# Engineering a nanobody against a methylated-DNA–protein-cysteine methyltransferase

The target was the constitutive methylated-DNA–protein-cysteine methyltransferase of Alphaproteobacteria, a member of a family of DNA repair proteins.

Target sequence, possibly a single domain: MLSASFYTKIGLLSISEAKGSIVSLNWEEKDTKRKTDVASELIKEARRQVEAFLEGNLVVFNLPISPGGSVFQRKVYDQLSNICFGEIRTYGDIAKTIHSGPRPVGNACASNPLPIIIPCHRVLSKTGLGGYSGPGGVETKKFLLDLERNTQKNK

Starting binder, a 118-residue nanobody (VHH): QVQLVESGGGLVQAGGSLRLSCAASRSFLRIYLIGWYRQAPGKQRELVADILIIGTAKYADSVKGRFTIARDNAKNTAYLQMNSLKPEDTAVYYCNAIIGGEDYEDLWGQGTQVTVSS

Folding the sequences together gives this model.
């Protein structure tokens, strides 16, 4: 397993790969700076796409991913990946599609090992933003949603 | 070369307020993260507060509710408003900024003494 870290507008991110696939994206604390492995070409490409997305210059990720998780979690992640840039769904919408409830869907979203790349930020509660597990929580989710909305407006 | 220009320290009575500022010497820089650490005599340097370019702030538990960090991205300047100061807040306060991404620069200011008397 290889990983590398880089600073972005939304914090210090770490991307990990295993067996030719991206397996995780996590936030790291500044002072936990670990010895970073030499970034593979796959990690470099994943970084490039994440940076382009955060600048509003990429709307579809093209990366080999392997998020893992339970059968149920992977069903949720597949549904999240089908939500297009600038579009939203509710937890209830996802739950209905996979014959589940909003709470189990929300739990799976909170466990998303590849936030941003698997767009859990595009899923909202019926009455508001809902939660977000990255640092900054709802503030980061709001930024990602505003980024996508503003990118479409400026076309 | 980028330098951090710090101001605003000094001596204040307990319960008082101070406002620190930290500005980057160049205006076209992207500063991903900027904030303050502090170091009291005989203690390790600790994070006080920092703020991302998108405006998300983080605070040490010991200063929550008393200190507020803000930034003006157009001026590449951050401000730390310190209210309800306590003698325990006495330390040298260092501005810290992260400029760039993968090959980032981790810049530190010279430090500003803050002294809170009883």
């Amino acid at each position: 397993m290889l990983s590398a870290s880089f600073y972005t507008k939304i914090g210090l991110l770490s991307i990990s790969e295993a067996k030719g696939s991206i397996v995780s994206l996590n936030w790291e604390e500044k002072d936990t700076k670990r010895k970073t492995d030499v970034a593979s070409e796959l990690i470099k490409e994943a970084r490039r796409q994440v940076e382009a997305f955060l600048e509003g210059n990429l709307v579809v990720f093209n990366l080999p991913i392997s998020p893992g998780g339970s059968v149920f979690q992977r069903k949720v992640y597949d549904q999240l990946s089908n939500i297009c840039f600038g579009e939203i769904r509710t937890y209830g919408d996802i739950a209905k599609t996979i014959h589940s409830g909003p709470r189990p869907v929300g739990n799976a979203c909170a466990s998303n090992p590849l936030p941003i790349i698997i767009p859990c930020h595009r899923v909202l509660s019926k009455t508001g933003l809902g939660g977000y597990s990255g640092p900054g929580g709802v503030e980061t989710k709001k930024f990602l949603l505003d980024l996508e909305r503003n990118t479409q407006k400026n076309k | 070369q980028v330098q951090l220009v710090e101001s605003g320290g000094g001596l204040v009575q307990a319960g008082g307020s101070l406002r620190l500022s930290c500005a980057a010497s160049r205006s076209f820089l992207r500063i991903y993260l900027i904030g303050w650490y502090r170091q009291a005599p005989g203690k390790q340097r600790e994070l006080v507060a920092d703020i991302l370019i998108i405006g998300t702030a983080k605070y040490a538990d010991s200063v929550k509710g008393r200190f507020t960090i803000a930034r003006d991205n157009a001026k590449n300047t951050a401000y730390l408003q310190m209210n309800s100061l306590k003698p325990e807040d006495t330390a040298v306060y260092y501005c810290n900024a992260i400029i760039g991404g993968e090959d980032y620069e981790d810049l530190w200011g010279q430090g500003t003494q803050v002294t809170v008397s009883s």

The site on the target included a strand bearing Tyr7, the adjoining loop from Thr8 to Gly11, and another loop bearing Glu29 and Lys30. Helices contributed Arg47, Glu55, Glu139 and Phe143. The nanobody met this surface with its binding loops, CDR1, CDR2 and CDR3.

All structures were predicted, and the binding outcomes were computed from them rather than measured. Residues are numbered sequentially along each chain, not by an antibody scheme. Every substitution was in the binder, and each mutant was made from, and compared with, the best design so far.

## Around the target's Tyr7 strand and Glu29 loop

In terms of binding the target, L52I+I98M was predicted to make the binder inferior to the starting design. Binder Ile52 lay against target Ile10 and Gly11, as leucine had. In CDR3, Met98 kept the contact with target Tyr7 but lost that with Lys30. Target Lys9 gained a backbone hydrogen bond with binder Ile54 and parted from binder Tyr32. These mixed changes did not clearly explain the decline.

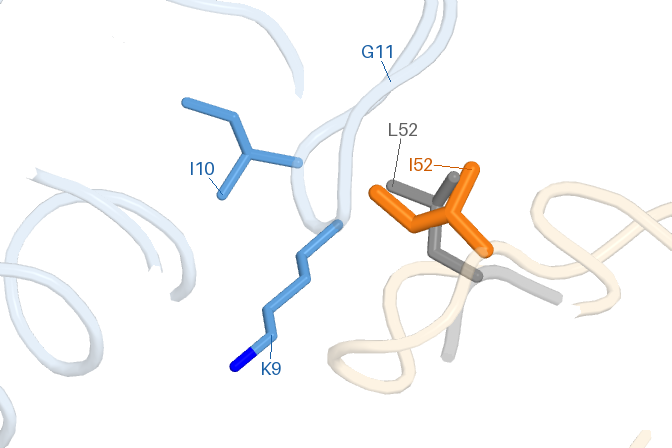
L52I beside target Lys9, Ile10 and Gly11, with the old side chain in gray, the new one in orange and target residues in blue. Here and below, any dashes link polar atoms that lie close in one sampled model; the text counts only contacts that most of the models share.

The computed verdict on R30H+I54W+E102Q was greatly reduced binding. The mutant could not be placed reliably on the target. Previously, binder Arg30 had formed a salt bridge with target Glu55, binder Ile54 had nestled against target Lys9, Ile10 and Phe143, and binder Glu102 had rested on target Arg47. Loss of the charge pair or crowding by tryptophan may have been responsible.

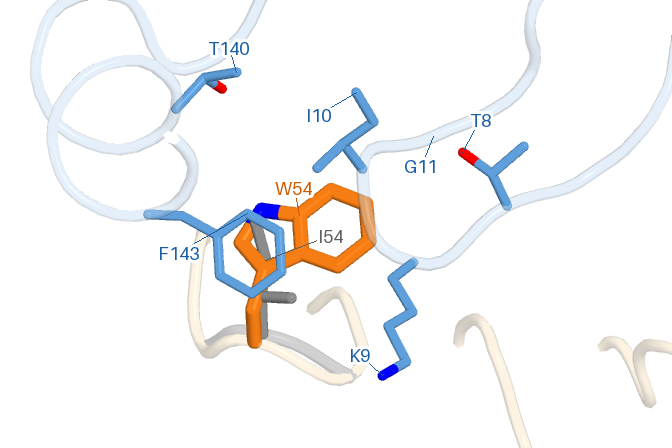
I54W, overlaid on the earlier design's pose, with target Lys9, Ile10, Thr140 and Phe143.

K58N probably left the binder holding the target less tightly, according to the prediction. Lys58 of CDR2 had formed a salt bridge with target Glu29, whereas the shorter, neutral asparagine found no lasting partner. A new hydrogen bond from binder Tyr37 to target Lys30 apparently did not compensate. As a lone substitution, this gave fairly direct evidence for the value of the lysine.

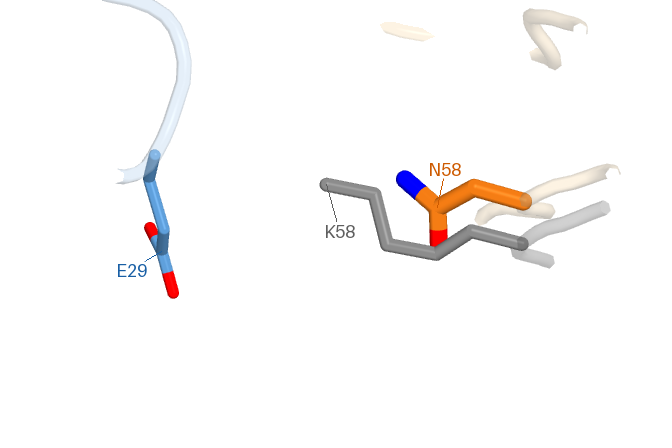
K58N with target Glu29.

Under Y32K+N96K+D106L, predicted affinity went down sharply, and no dependable model of the complex emerged. Tyr32 of CDR1 had lain across target Tyr7, Thr8 and Lys9. In CDR3, Asn96 had grazed target Lys30, and Asp106 had formed a salt bridge with it. Adding lysines and removing an acid plausibly set up repulsion against this lysine-bearing surface.

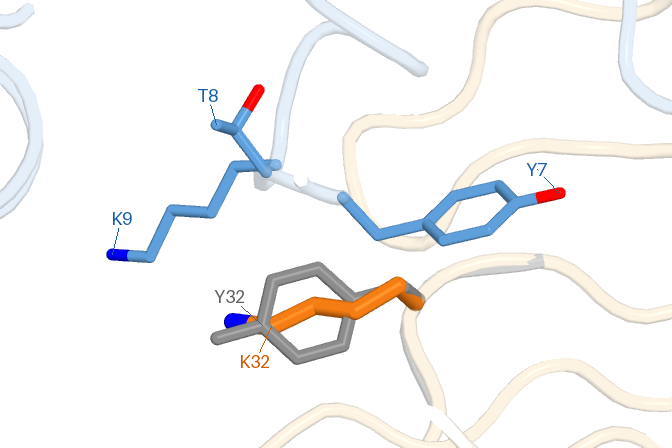
Y32K, superimposed on the earlier design's pose, with target Tyr7, Thr8 and Lys9.

Y32D+I53L+G101S was predicted to make the binder far inferior to the starting design. Binder Asp32 still met target Tyr7 and Thr8 but no longer reached Lys9, which binder Leu53 touched as isoleucine had. Binder Ser101 brushed target Phe6, Tyr7, Arg47 and Glu51, where glycine had brushed only Arg47. Binder Arg30 also moved away from the like charge of target Lys9. Loss of the aromatic ring at position 32 was a plausible cause, though not an isolated one.

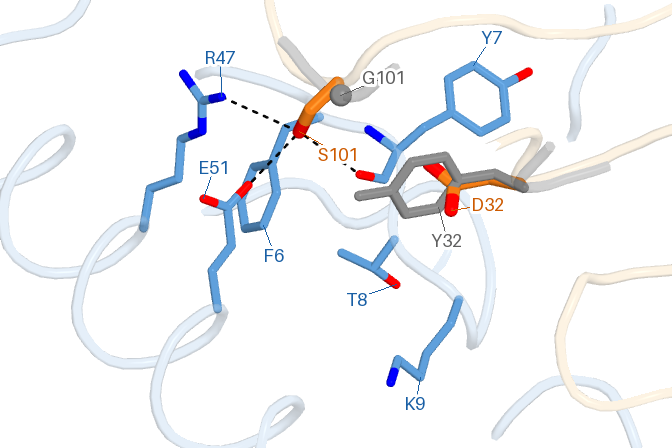
Y32D and G101S with target Phe6, Tyr7, Thr8, Lys9, Arg47 and Glu51.

For G101D+Y104R, the computed verdict was much weaker binding, and the binding geometry was uncertain. In CDR3, Tyr104 had leaned on target Tyr7, and Gly101 had lain at the edge of target Arg47. Arginine at position 104 removed an aromatic partner for Tyr7 and may have brought positive charge too near Arg47.

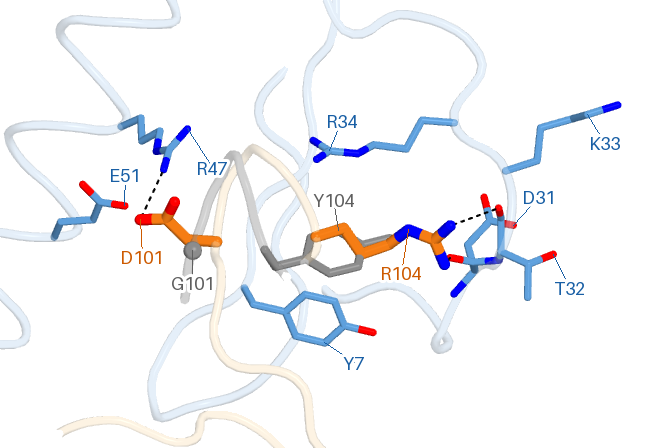
Y104R and G101D with target residues including Tyr7, Arg34, Arg47 and Glu51.

## The target's Lys9 and its binder neighbors

I53E probably left the binder holding the target more tightly, by the prediction. Glu53 of CDR2 lay against target Lys9 just as isoleucine had, while binder Tyr32 lost its contact with that lysine. No salt bridge appeared, but an acid beside a lysine may have improved the local charge balance without sacrificing packing. This mutant became the best design so far.

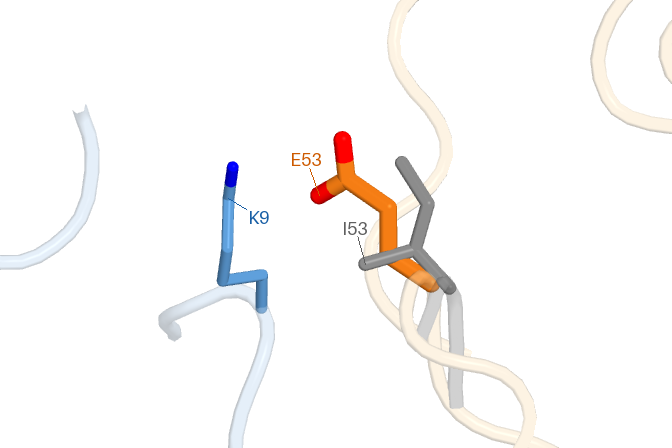
I53E with target Lys9.

Under R30E+I98W, expected affinity fell steeply, and the mutant had no trustworthy placement. Reversing the charge of binder Arg30 would have set an acid opposite its former partner, target Glu55. Tryptophan may also have been too bulky for the space that binder Ile98 occupied against target Tyr7 and Lys30.

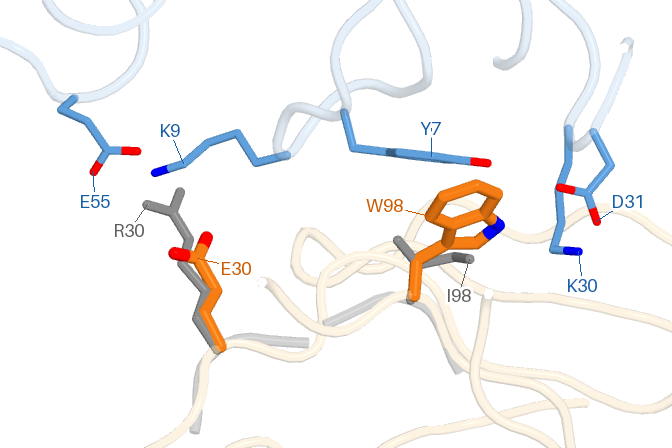
I98W and R30E, overlaid on the earlier design's pose, with target Tyr7, Lys9, Lys30, Asp31 and Glu55.

## CDR1 and CDR3 along the target's Tyr7

F28D+I31V+Y104Q was predicted to make the binder superior to the best design so far. Binder positions 28 and 31, in CDR1, made no persistent target contact before or after. Binder Gln104 stayed against target Tyr7 and added a hydrogen bond to its backbone. Target Arg47 gave up its packing and salt bridge with binder Glu102 but gained a hydrogen bond to the backbone of binder Gly101. Glutamine, whose amide suits an exposed strand backbone, was the likeliest contributor, although it was not tested alone. All three substitutions were carried forward.

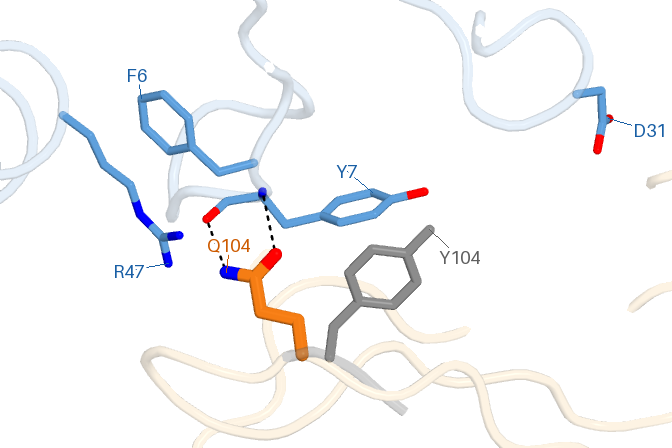
Y104Q with target Phe6, Tyr7, Asp31 and Arg47.

The modelled verdict on Q104E was reduced binding. Binder Glu104 retained the packing and backbone hydrogen bond with target Tyr7, reached target Phe6, and formed a salt bridge with target Arg47. However, that arginine lost its hydrogen bond to binder Gly101. This loss, or the cost of stripping water from a charged group, may have outweighed the added contacts.

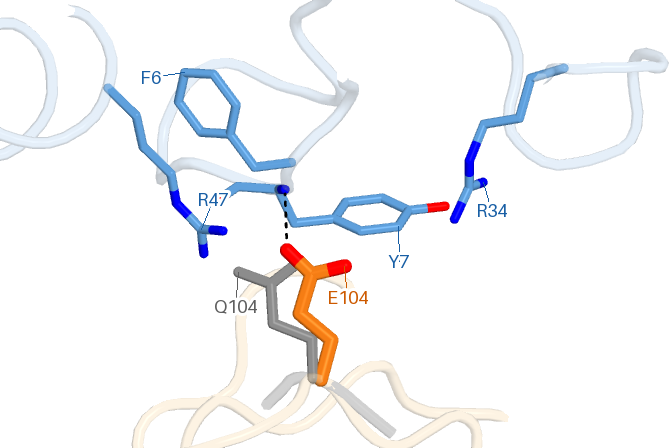
Q104E with target Phe6, Tyr7, Arg34 and Arg47.

Y32D+Q104Y was expected to leave the binder holding the target far less tightly. Its position on the target could not be established. The substitutions removed the binder ring that covered target Tyr7 and Thr8, along with the amide that bonded to the Tyr7 backbone. Since earlier designs had docked with Tyr104, suspicion fell mainly on Asp32.

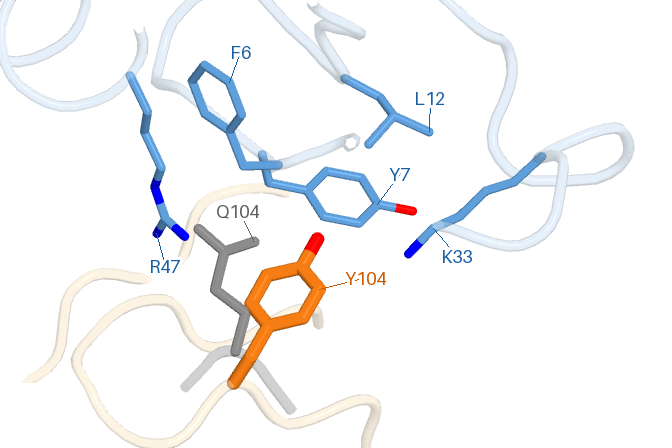
Q104Y, superimposed on the earlier design's pose, with target Phe6, Tyr7, Leu12, Lys33 and Arg47.

Under Y32F+T56V+D106W, computed affinity went down markedly. Binder Phe32 preserved the contacts with target Tyr7 and Thr8. In CDR2, Val56 exchanged threonine's hydrogen bond to target Glu139 for packing against Gly136 and Glu139. Binder Trp106 rested on target Lys30 and Thr32, but the salt bridge to Lys30 was gone, as was that lysine's contact with binder Ile98. The broken charge pair offered a reasonable explanation, although the missing tyrosine hydroxyl could also have mattered.

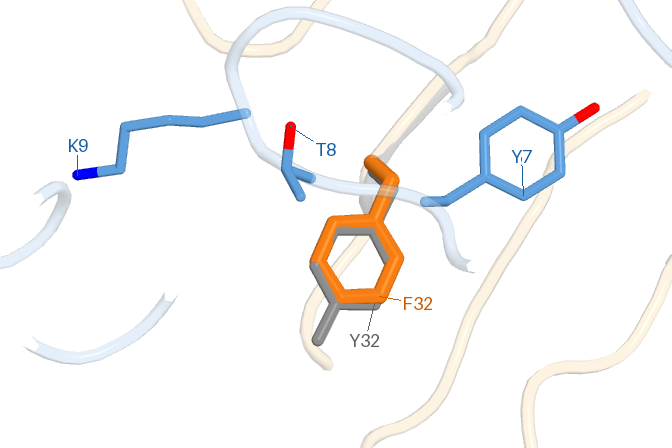
Y32F with target Tyr7, Thr8 and Lys9.

R30T+Y32A+I98L made the binder, as modelled, far inferior to the best design so far. No credible docking arrangement was found. Threonine could not replace the salt bridge from binder Arg30 to target Glu55, and alanine offered little surface to target Tyr7 and Thr8. These CDR1 losses seemed more serious than reshaping binder Ile98 beside target Tyr7 and Lys30.

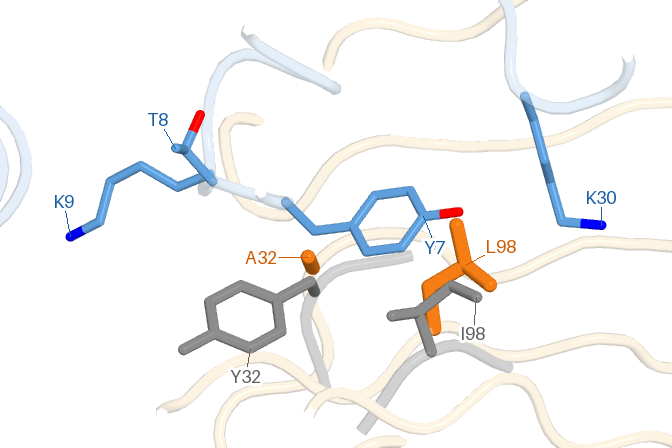
I98L and Y32A with target Tyr7, Thr8, Lys9 and Lys30.

## CDR2 and the surface around the target's Ile10

The predicted verdict on T56V+I98V was improved binding. Binder Val56 gave up the hydrogen bond to target Glu139 and settled against Pro135 and Glu139, while binder Leu52 also gained contact with the proline. The smaller binder Val98 kept target Tyr7 but released Lys30. A more continuous nonpolar patch around Pro135 may have supplied the gain, though neither substitution was isolated. Both were carried forward. T56V had also appeared in a much poorer mutant, which showed why a combination cannot settle the worth of each member.

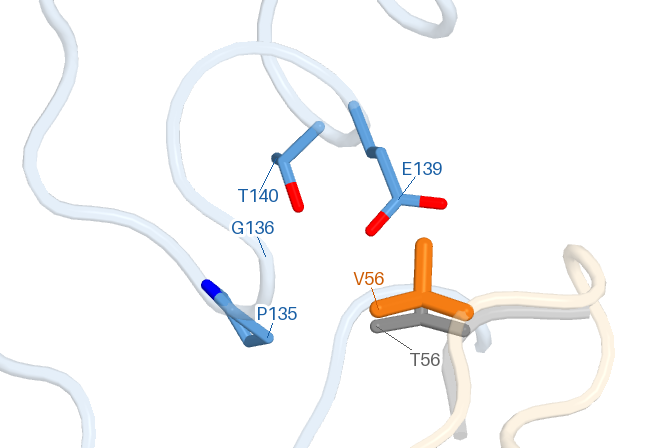
T56V with target Pro135, Gly136, Glu139 and Thr140.

Y32T+L52Q+Q104Y probably left the binder attached much less tightly, as computed. Binder Thr32 touched target Tyr7 but no longer Thr8. Binder Gln52 hydrogen-bonded to the backbone of target Ile10 but lost leucine's contacts with Gly11 and Pro135, and binder Val56 also left the proline. Binder Tyr104 engaged target Tyr7 and Arg34 without glutamine's bond to the Tyr7 backbone, which now bonded to binder Gly101. Binder Arg30 switched from target Glu55 to Glu51. Together, these changes suggested a shifted interface whose new polar bonds did not repay the lost packing.

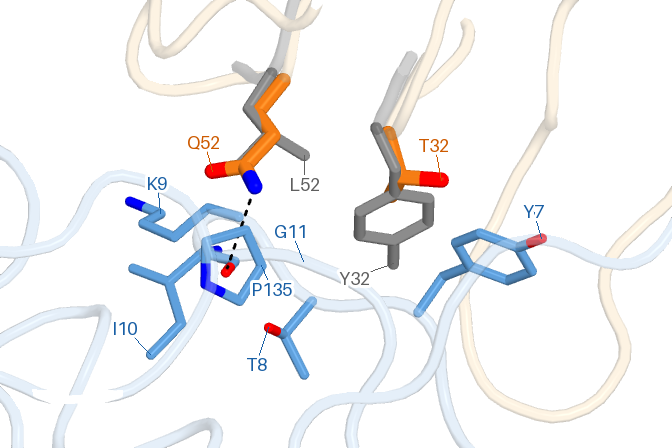
L52Q and Y32T with target Tyr7 through Gly11 and Pro135.

Under I54T+N96R, predicted affinity dropped substantially. Binder Thr54 kept target Lys9 and Phe143 and bonded to the Lys9 backbone, but lost Ile10. Binder Arg96 replaced asparagine's hydrogen bond to target Lys30 with a salt bridge to Asp31, while approaching the like charge of target Arg34. Binder Asp106 now also lay near target Asp31, and binder Leu52 and Val56 both withdrew from target Pro135. Poorer nonpolar packing and new repulsions could each have contributed.

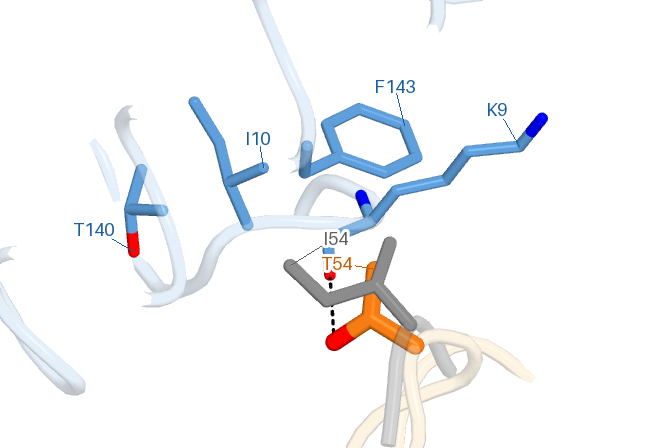
I54T with target Lys9, Ile10, Thr140 and Phe143.

## The interface as a whole

The best design overall carried F28D+I31V+I53E+T56V+I98V+Y104Q. It was predicted to bind far better than the starting nanobody, and its interface was modelled with confidence.

Final sequence: QVQLVESGGGLVQAGGSLRLSCAASRSDLRVYLIGWYRQAPGKQRELVADILEIGVAKYADSVKGRFTIARDNAKNTAYLQMNSLKPEDTAVYYCNAVIGGEDQEDLWGQGTQVTVSS

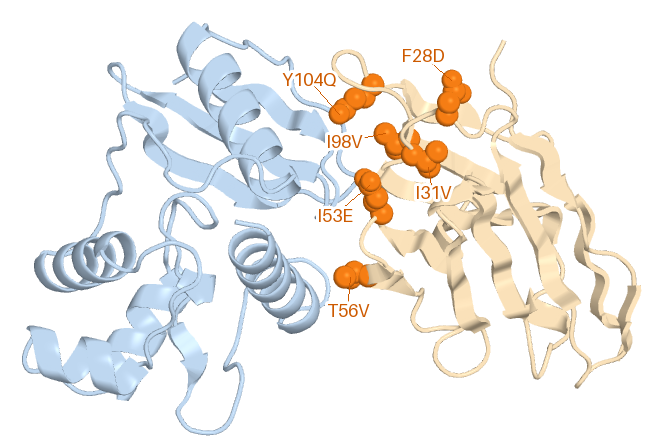
The final complex, with the target in pale blue, the binder in pale orange and side chains that differ from the start as orange spheres.

The predictions favored aliphatic side chains at binder positions 52, 54 and 56, covering target Ile10, Pro135 and Phe143. Around target Tyr7, they favored binder Tyr32, a compact Val98 and a neutral Gln104 able to bond to the strand's backbone. Complementary charges completed the interface: binder Arg30, Glu53, Lys58 and Asp106 faced target Glu55, Lys9, Glu29 and Lys30, respectively. The preferences for Glu53, Lys58 and glutamine over glutamate at position 104 rested on single substitutions, and the rest were inferred from combinations.

The predictions disfavored breaking the salt bridges of binder Arg30, Lys58 and Asp106, placing tryptophan at binder positions 54 or 98, making positions 52 or 54 polar, and adding positive charge at position 96. Every mutant that replaced binder Tyr32 fared far worse, although each carried other substitutions too. An extra hydrogen bond or salt bridge did not by itself ensure better predicted binding, and had to be weighed against the contacts it displaced.